Edits to a minibinder against a Prevotella DUF1016 N-terminal domain-containing protein

Target, the DUF1016 N-terminal domain-containing protein from Prevotella: MDYKVQKNSQNNDMASLVNDVCNIIETGRKEAYVAAGKSVVITYWTIGCRIVKEEQQGKERAEYGAGVIKNLALKIIPRYGASYNKCNLDYYKRFYLLFPDIQIVNTCVHNLSCSHTFCFRPQCQA

Starting binder: MSEELIDFLEVLAGFYAIAESEGEEEAEQMKQFIDSAMELAAKKEKVDLEELKEKFRSLMKKR

Predicted starting complex, target first:
Amino acid sequence: MDYKVQKNSQNNDMASLVNDVCNIIETGRKEAYVAAGKSVVITYWTIGCRIVKEEQQGKERAEYGAGVIKNLALKIIPRYGASYNKCNLDYYKRFYLLFPDIQIVNTCVHNLSCSHTFCFRPQCQA
Amino acid sequence: MSEELIDFLEVLAGFYAIAESEGEEEAEQMKQFIDSAMELAAKKEKVDLEELKEKFRSLMKKR
Repeated sequence: MDYKVQKNSQNNDMASLVNDVCNIIETGRKEAYVAAGKSVVITYWTIGCRIVKEEQQGKERAEYGAGVIKNLALKIIPRYGASYNKCNLDYYKRFYLLFPDIQIVNTCVHNLSCSHTFCFRPQCQA
Repeated sequence: MSEELIDFLEVLAGFYAIAESEGEEEAEQMKQFIDSAMELAAKKEKVDLEELKEKFRSLMKKR
């Protein structure tokens, strides 16, 4: 039947279109997912940077610096949630101290992007 | 080498714990970053990646 031959050809063209559109959707979802992760890490680094700056400026004394993280947590938890407790803020500070150069942080975040989404093959094989 | 690298892994373990407390998707996002960061660190420090992964898992168990 001529219909089956013509229908099979159109199904092959449609299958290619469906595959391409699915890959575009999945790539876009992965890009959004990667961007969210990058934003979180950069946020942590930036918070750590600001904490260290406050402690080093030592507005009163070394004793002021010892209370910065505790008092910060008390002020921001009501607005942003319990995840900004003293323990977690200390992790952000330690992260900044390990990597005071934002370029190292950007390198780590960039490698994540390259390994999954923005390397020059948005339609990776299988 | 190992003191700074161990501190780096401890911070990464802390980041993972924070992400876990927020949800499964947040934990998966952070795990992908952590894996990439360990690969970069292993390359730059010329350390075996599997040694870093094992140390990271050990630090995660302490939590």

All structures and effects on binding were computed rather than measured, and may be mistaken.

1. D7G+Q29K+Q32R sent computed binding far below that of the starting design. Binder D7 had formed a salt bridge with target R94 and packed against L98, while binder Q29 had rested on target Y33. The variant could not be placed reliably. Glycine removes the charge and tends to destabilize helices, either of which may have contributed.

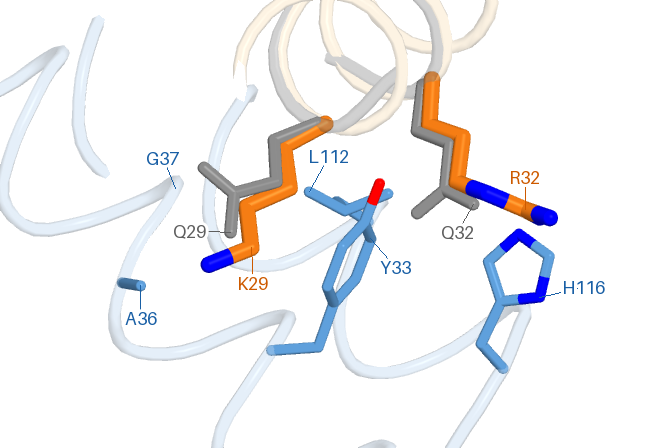
Q29K+Q32R laid onto the earlier pose near target Y33 and L112, with old side chains gray, new ones orange and target residues blue. Each close-up shows one of several predicted models, with close polar atoms joined by dashes; only those that persist from model to model count as bonds in the text.

2. D7E+E25W+L40Q gave a predicted loss against the starting design. Binder L40 had lain against target T107 and C108, where polar glutamine may fit less well. E7 kept the negative charge on a longer side chain, but the pose was too uncertain to show whether the salt bridge survived.

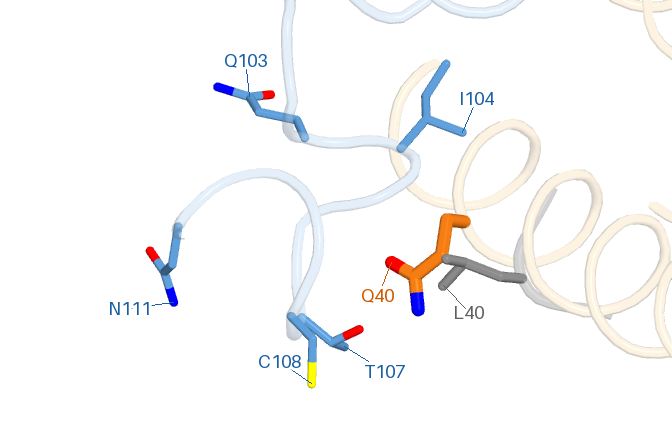
L40Q beside target I104, T107 and C108.

3. With F15P+I18T+E28K, the binder was less likely to bind, by the model. Its F15 had sat among target Y44, Y91, Y92 and F95, and its I18 against target N88 and Y92. No dependable pose emerged. Proline plausibly disturbed the first helix where it met this aromatic patch.

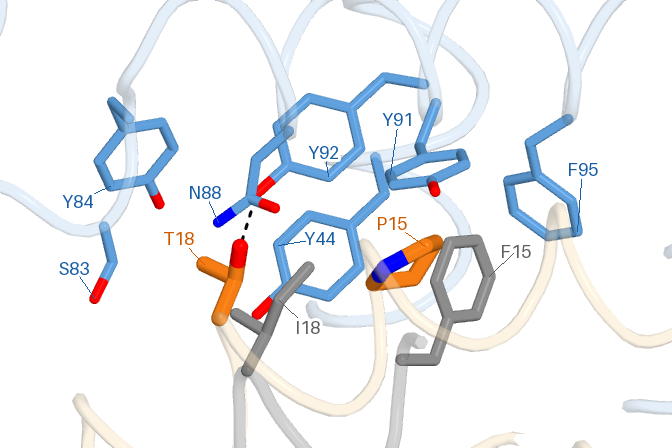
F15P+I18T with target Y44, N88, Y91, Y92 and F95.

4. G14S+A37F+L40F left computed binding about the same. Binder S14 met target Y91, the F37 ring reached target V41, F95, V105 and C108, and binder F40 lay against target F99, I104 and C108. However, binder F33 lost target C108, and binder R63 lost its hydrogen bond to target Y91. These changes may have cancelled out, and the starting design was kept.

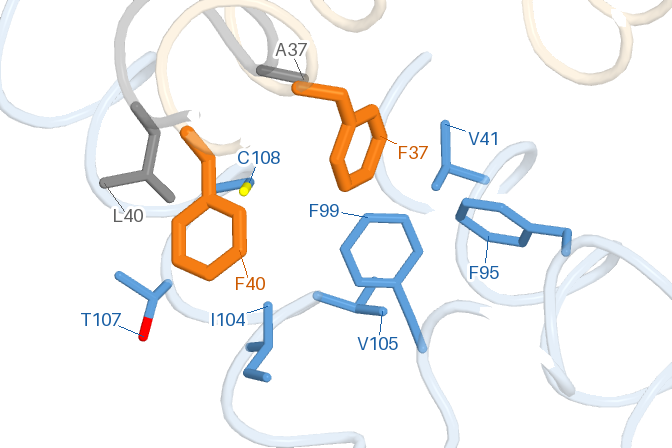
A37F+L40F among target V41, F95, F99, I104 and C108.

5. V11A+F33M+L40V brought a large predicted loss. Binder V11 had packed against target R94, F95 and L98, and binder F33 against target V41 and C108. All three edits shrank nonpolar side chains and may have left the interface underfilled, although no reliable pose was available to confirm this.

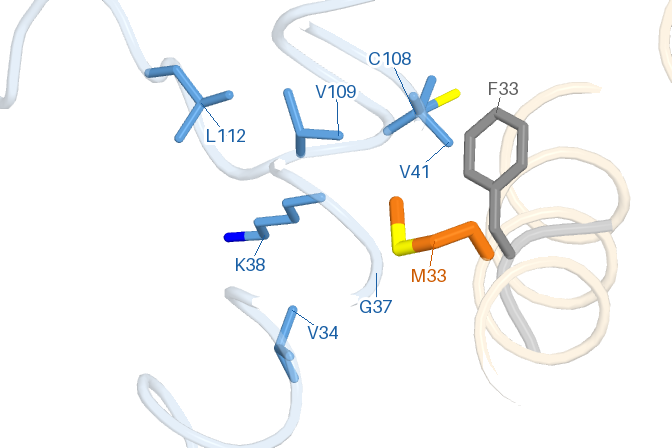
F33M near target V41, C108 and L112.

6. With E25R+Q32N+L40M, computed binding went up, and this became the best design so far. Binder R25 packed against target Y33, which the glutamate had only grazed. Binder M40 kept the contacts with target T107 and C108, and binder N32 stayed peripheral. Arginine can pair favorably with an aromatic ring, a possible source of the gain, though no edit was tested alone.

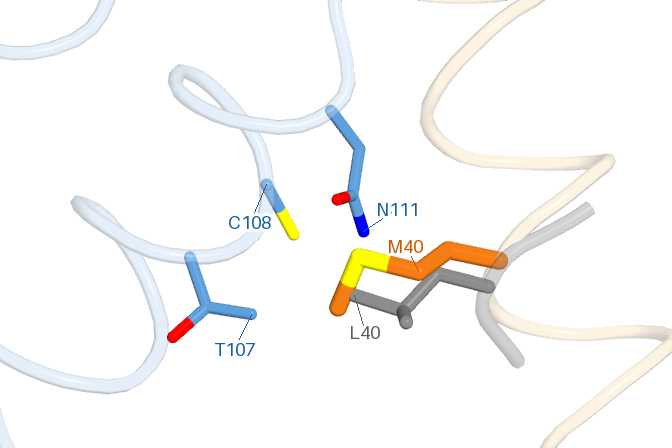
L40M beside target T107, C108 and N111.

7. E10M+I18H+F33M, made on design 6, left the binder much less likely to bind, by the model. The edits removed the acid that had paired with target R94, put a more polar residue where isoleucine had met target Y92, and replaced the ring at binder position 33. With the pose unresolved, their effects could not be separated.

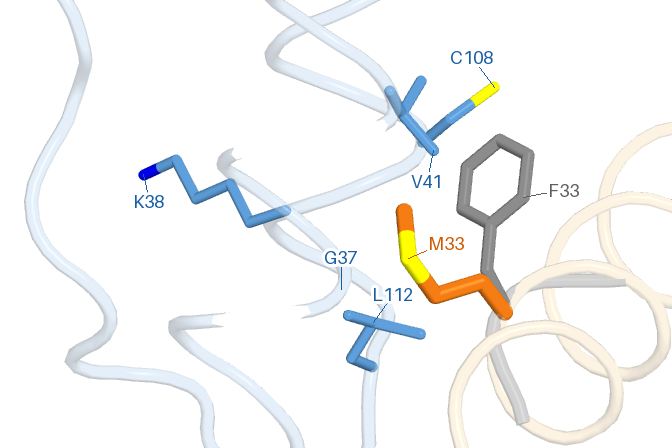
F33M laid onto the earlier pose near target V41 and C108.

8. After E22S+Q29V+M40H, computed binding fell steeply. Binder S22 had no persistent contact, where glutamate had brushed target S83. Binder V29 kept target Y33 and added G37, while binder H40 kept target C108 but lost T107. Histidine may be too polar here, but these modest contact changes did not explain so large a drop.

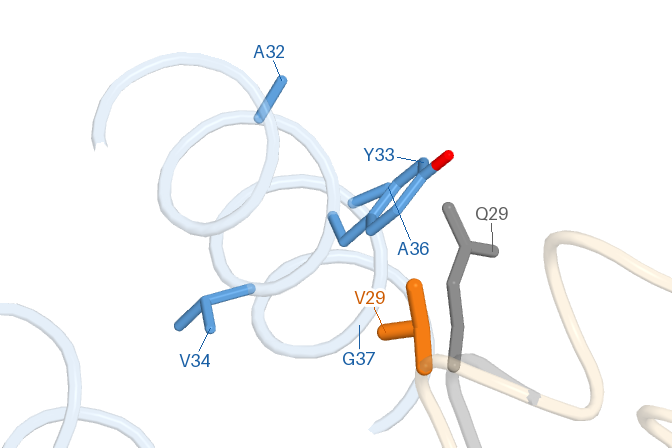
Q29V beside target Y33 and G37.

9. V11Y+I18L+R25Y produced no clear predicted change. Binder Y11 hydrogen-bonded to the target backbone at Y91 and F95, binder Y25 did so at Y33 and G37, and binder L18 added contact with target Y91. The pose shifted, bringing further hydrogen bonds but breaking both salt bridges to target R94. The trade was apparently even, and design 6 was retained.

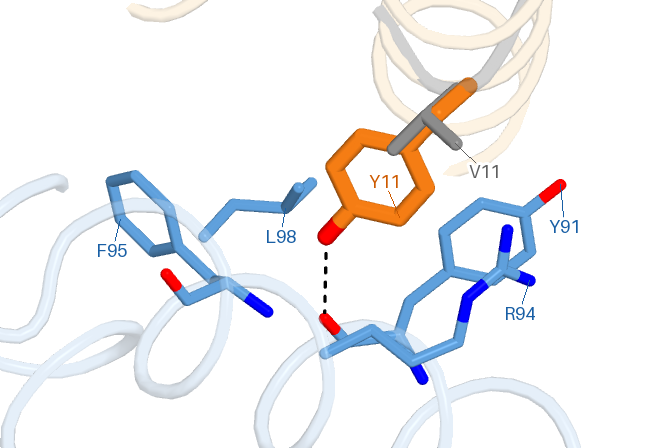
V11Y near target Y91, R94, F95 and L98, with the old binder laid onto the new pose.

10. For E10W+V11A+F15L, the predicted loss was large. Binder E10 and V11 had both engaged target R94, and binder F15 had occupied the aromatic patch. The model found no convincing placement. Removing a salt bridge while trimming two nearby nonpolar side chains may have been too much at once.

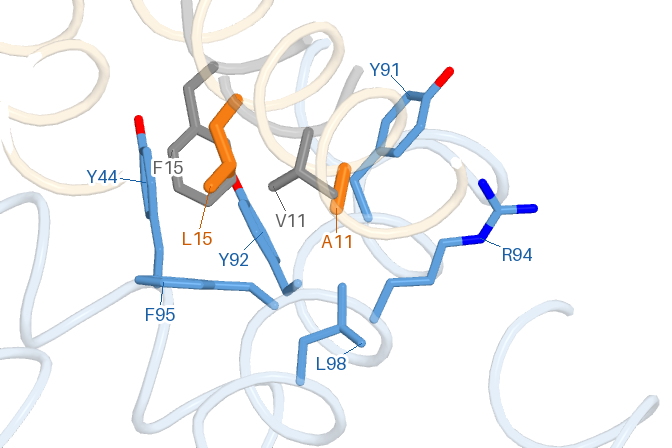
V11A+F15L facing target Y91, Y92, R94 and F95.

11. D7F+F15V+M30V drove computed binding sharply down. Binder D7 had paired with target R94, and binder M30 had touched target V41. The new pose was uncertain, but phenylalanine cannot form a salt bridge, and the short valines may have failed to reach the target.

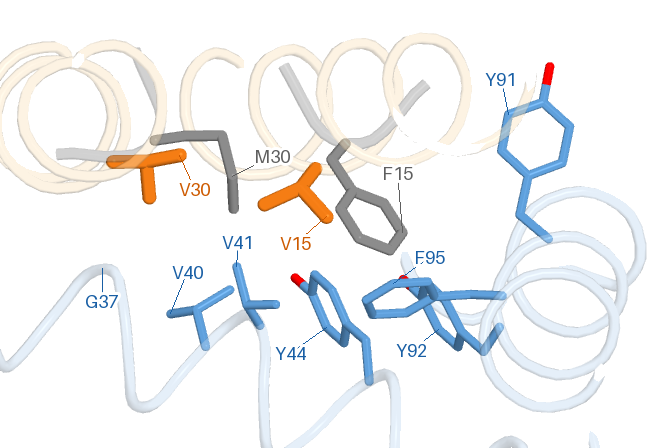
F15V+M30V with target V41, Y44, Y92 and F95.

12. G14S+F15Y+I18V made binding far less likely, by the model. Tyrosine added a hydroxyl to the ring that had sat in the aromatic patch, and valine shortened the side chain that had met target N88 and Y92. Burying an unpaired hydroxyl can be costly, but without a trustworthy pose this remained conjecture.

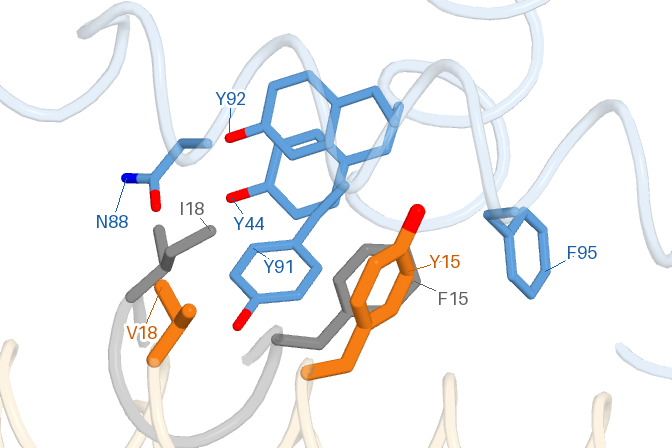
F15Y+I18V beside target Y44, N88, Y91 and Y92.

13. F8M+I18Y+R25L led to a heavy predicted loss. Binder F8 had covered target L98 and F99, and binder R25 had leaned on target Y33. The variant had no well-defined pose. Those contacts may have weakened, or tyrosine may have been too bulky at binder position 18.

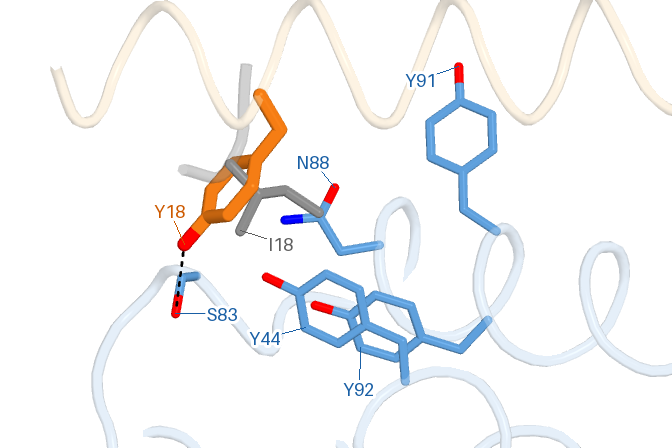
I18Y near target S83, N88 and Y92.

14. With F8L+F15H+I18Y, computed binding dropped far below that of the best design so far. All three original side chains had provided nonpolar packing from the first helix. New contacts could not be assigned, but the smaller, more polar histidine probably suited the target's aromatic patch poorly.

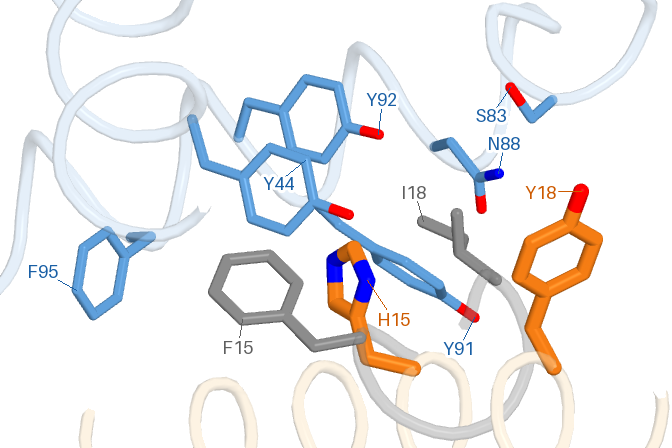
F15H+I18Y among target Y44, N88, Y91, Y92 and F95.

15. F15W+Q29F+N32F resulted in a large predicted loss. The edits enlarged the ring facing the aromatic patch and added rings where the binder had contacted target Y33 and skimmed L112. The complex was not modelled with confidence, so the cause could not be traced to any one of them.

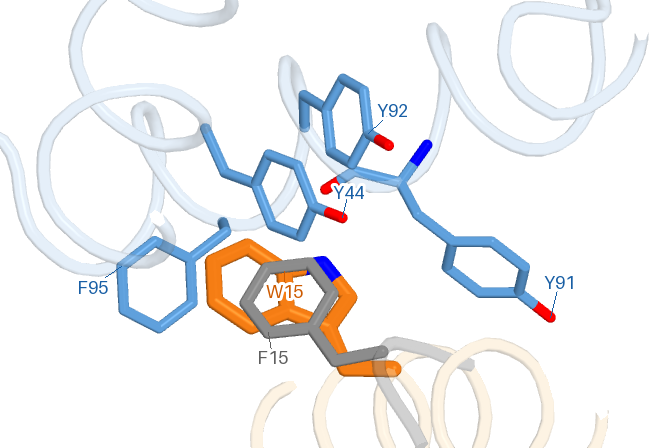
F15W with target Y44, Y91, Y92 and F95.

16. F15W+E28Q+M40F gave a predicted gain and replaced design 6 as the best design so far. Binder W15 kept the aromatic contacts, reached target V41 and hydrogen-bonded to the backbone of target Y91. Binder F40 exchanged target T107 for I104 while keeping C108, and binder Q28 remained marginal. Elsewhere, binder L12 met target F95, and binder Q29 hydrogen-bonded to the backbone of target Y33. Fuller packing may have helped, and the result suggested that tryptophan alone did not account for the loss in design 15.

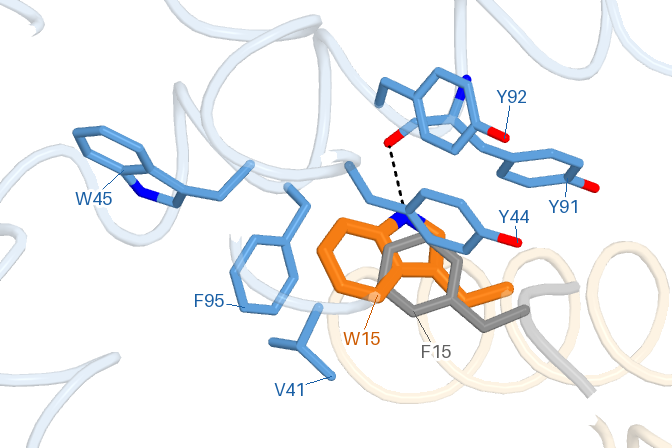
F15W with target V41, Y44, Y91, Y92 and F95.

17. W15L+L59F+M60I, made on design 16, was more likely to bind, by the model, and was carried forward. Binder L15 retained target Y91, Y92 and F95 but gave up V41, Y44 and the backbone hydrogen bond. Binder E10 and E22 gained hydrogen bonds to target Y91 and Y44, respectively, while binder R25 lost its packing with target Y33. Binder F59 and I60, in the third helix, made no lasting target contact. The smaller leucine may have let neighboring residues settle closer, or the third helix may have acted indirectly. Leucine at this position had also appeared in design 10, so the accompanying residues evidently mattered.

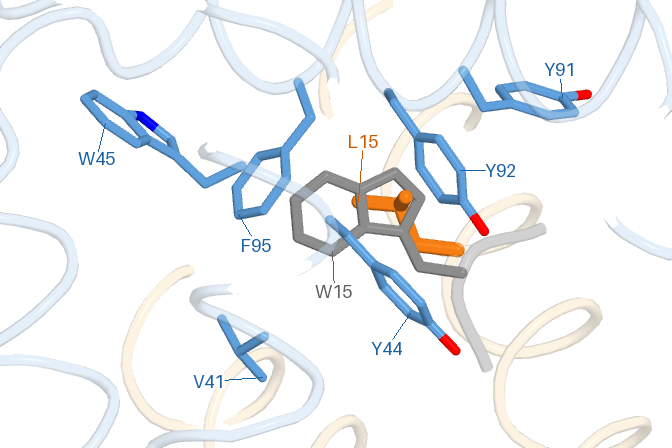
W15L with target V41, Y44, Y91, Y92 and F95.

18. G14V+L15I+F33I took computed binding far down from design 17. Binder F33 had by then been nestled among target V41, F95, F99, V105, C108 and V109, a pocket that isoleucine may fill poorly. All three new residues were also beta-branched, which helices tend to disfavor. No reliable pose was obtained to distinguish these explanations.

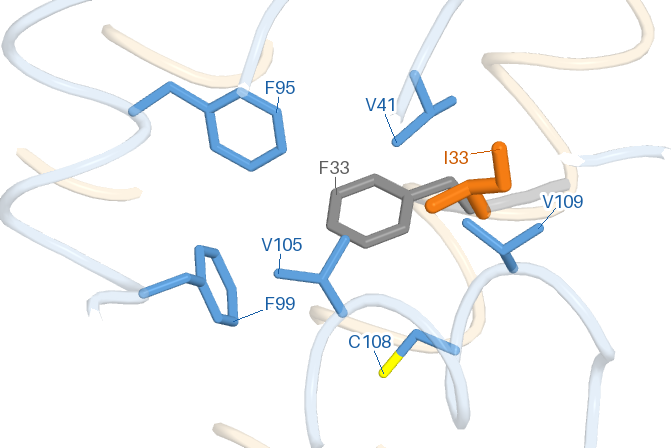
F33I laid onto the earlier pose among target V41, F95, F99, V105, C108 and V109.

Design 17 was the best overall, carrying F15L+E25R+E28Q+Q32N+L40F+L59F+M60I relative to the start, with a large predicted gain and a confidently modelled interface. Its sequence was: MSEELIDFLEVLAGLYAIAESEGEREAQQMKNFIDSAMEFAAKKEKVDLEELKEKFRSFIKKR

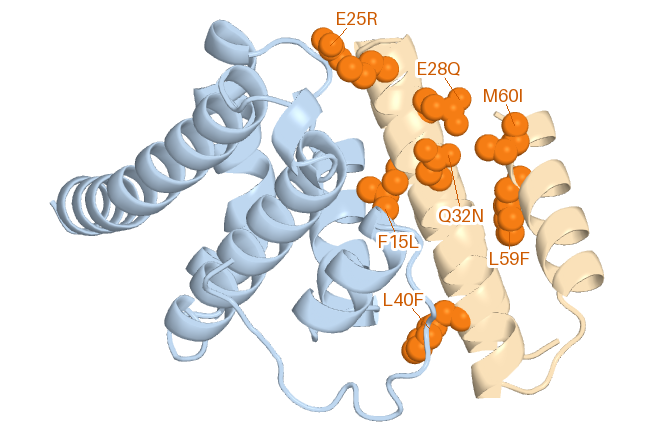
The final complex, with the target pale blue, the binder pale orange and side chains that differ from the start as orange spheres.

The predictions favored a binder that laid two helices across the target's nonpolar surface, supported by polar contacts. In the first helix, binder F8 and V11 together covered target F95, L98 and F99, while binder positions 15 and 18 engaged the aromatic patch of target Y44, Y91, Y92 and F95. Position 15 accommodated phenylalanine, tryptophan or leucine, depending on the other edits, and position 18 accommodated isoleucine or leucine. Acidic binder residues 7 and 10 paired with target R94, and binder E10, E22 and R63 hydrogen-bonded to the patch's tyrosines. In the second helix, binder M30 lay against target V41 and Y44, and binder S36 hydrogen-bonded to target C108 and N111. The model favored phenylalanine at binder position 33, in the pocket lined by target V41 and C108, and a large nonpolar residue at binder position 40, near target I104.

The predictions disfavored designs that replaced binder D7, F8, E10 or F33, shrank binder V11, put proline, histidine, tyrosine or a beta-branched residue at position 15, or made position 40 small or polar. Because every design combined several edits, these preferences reflected patterns across designs rather than isolated effects.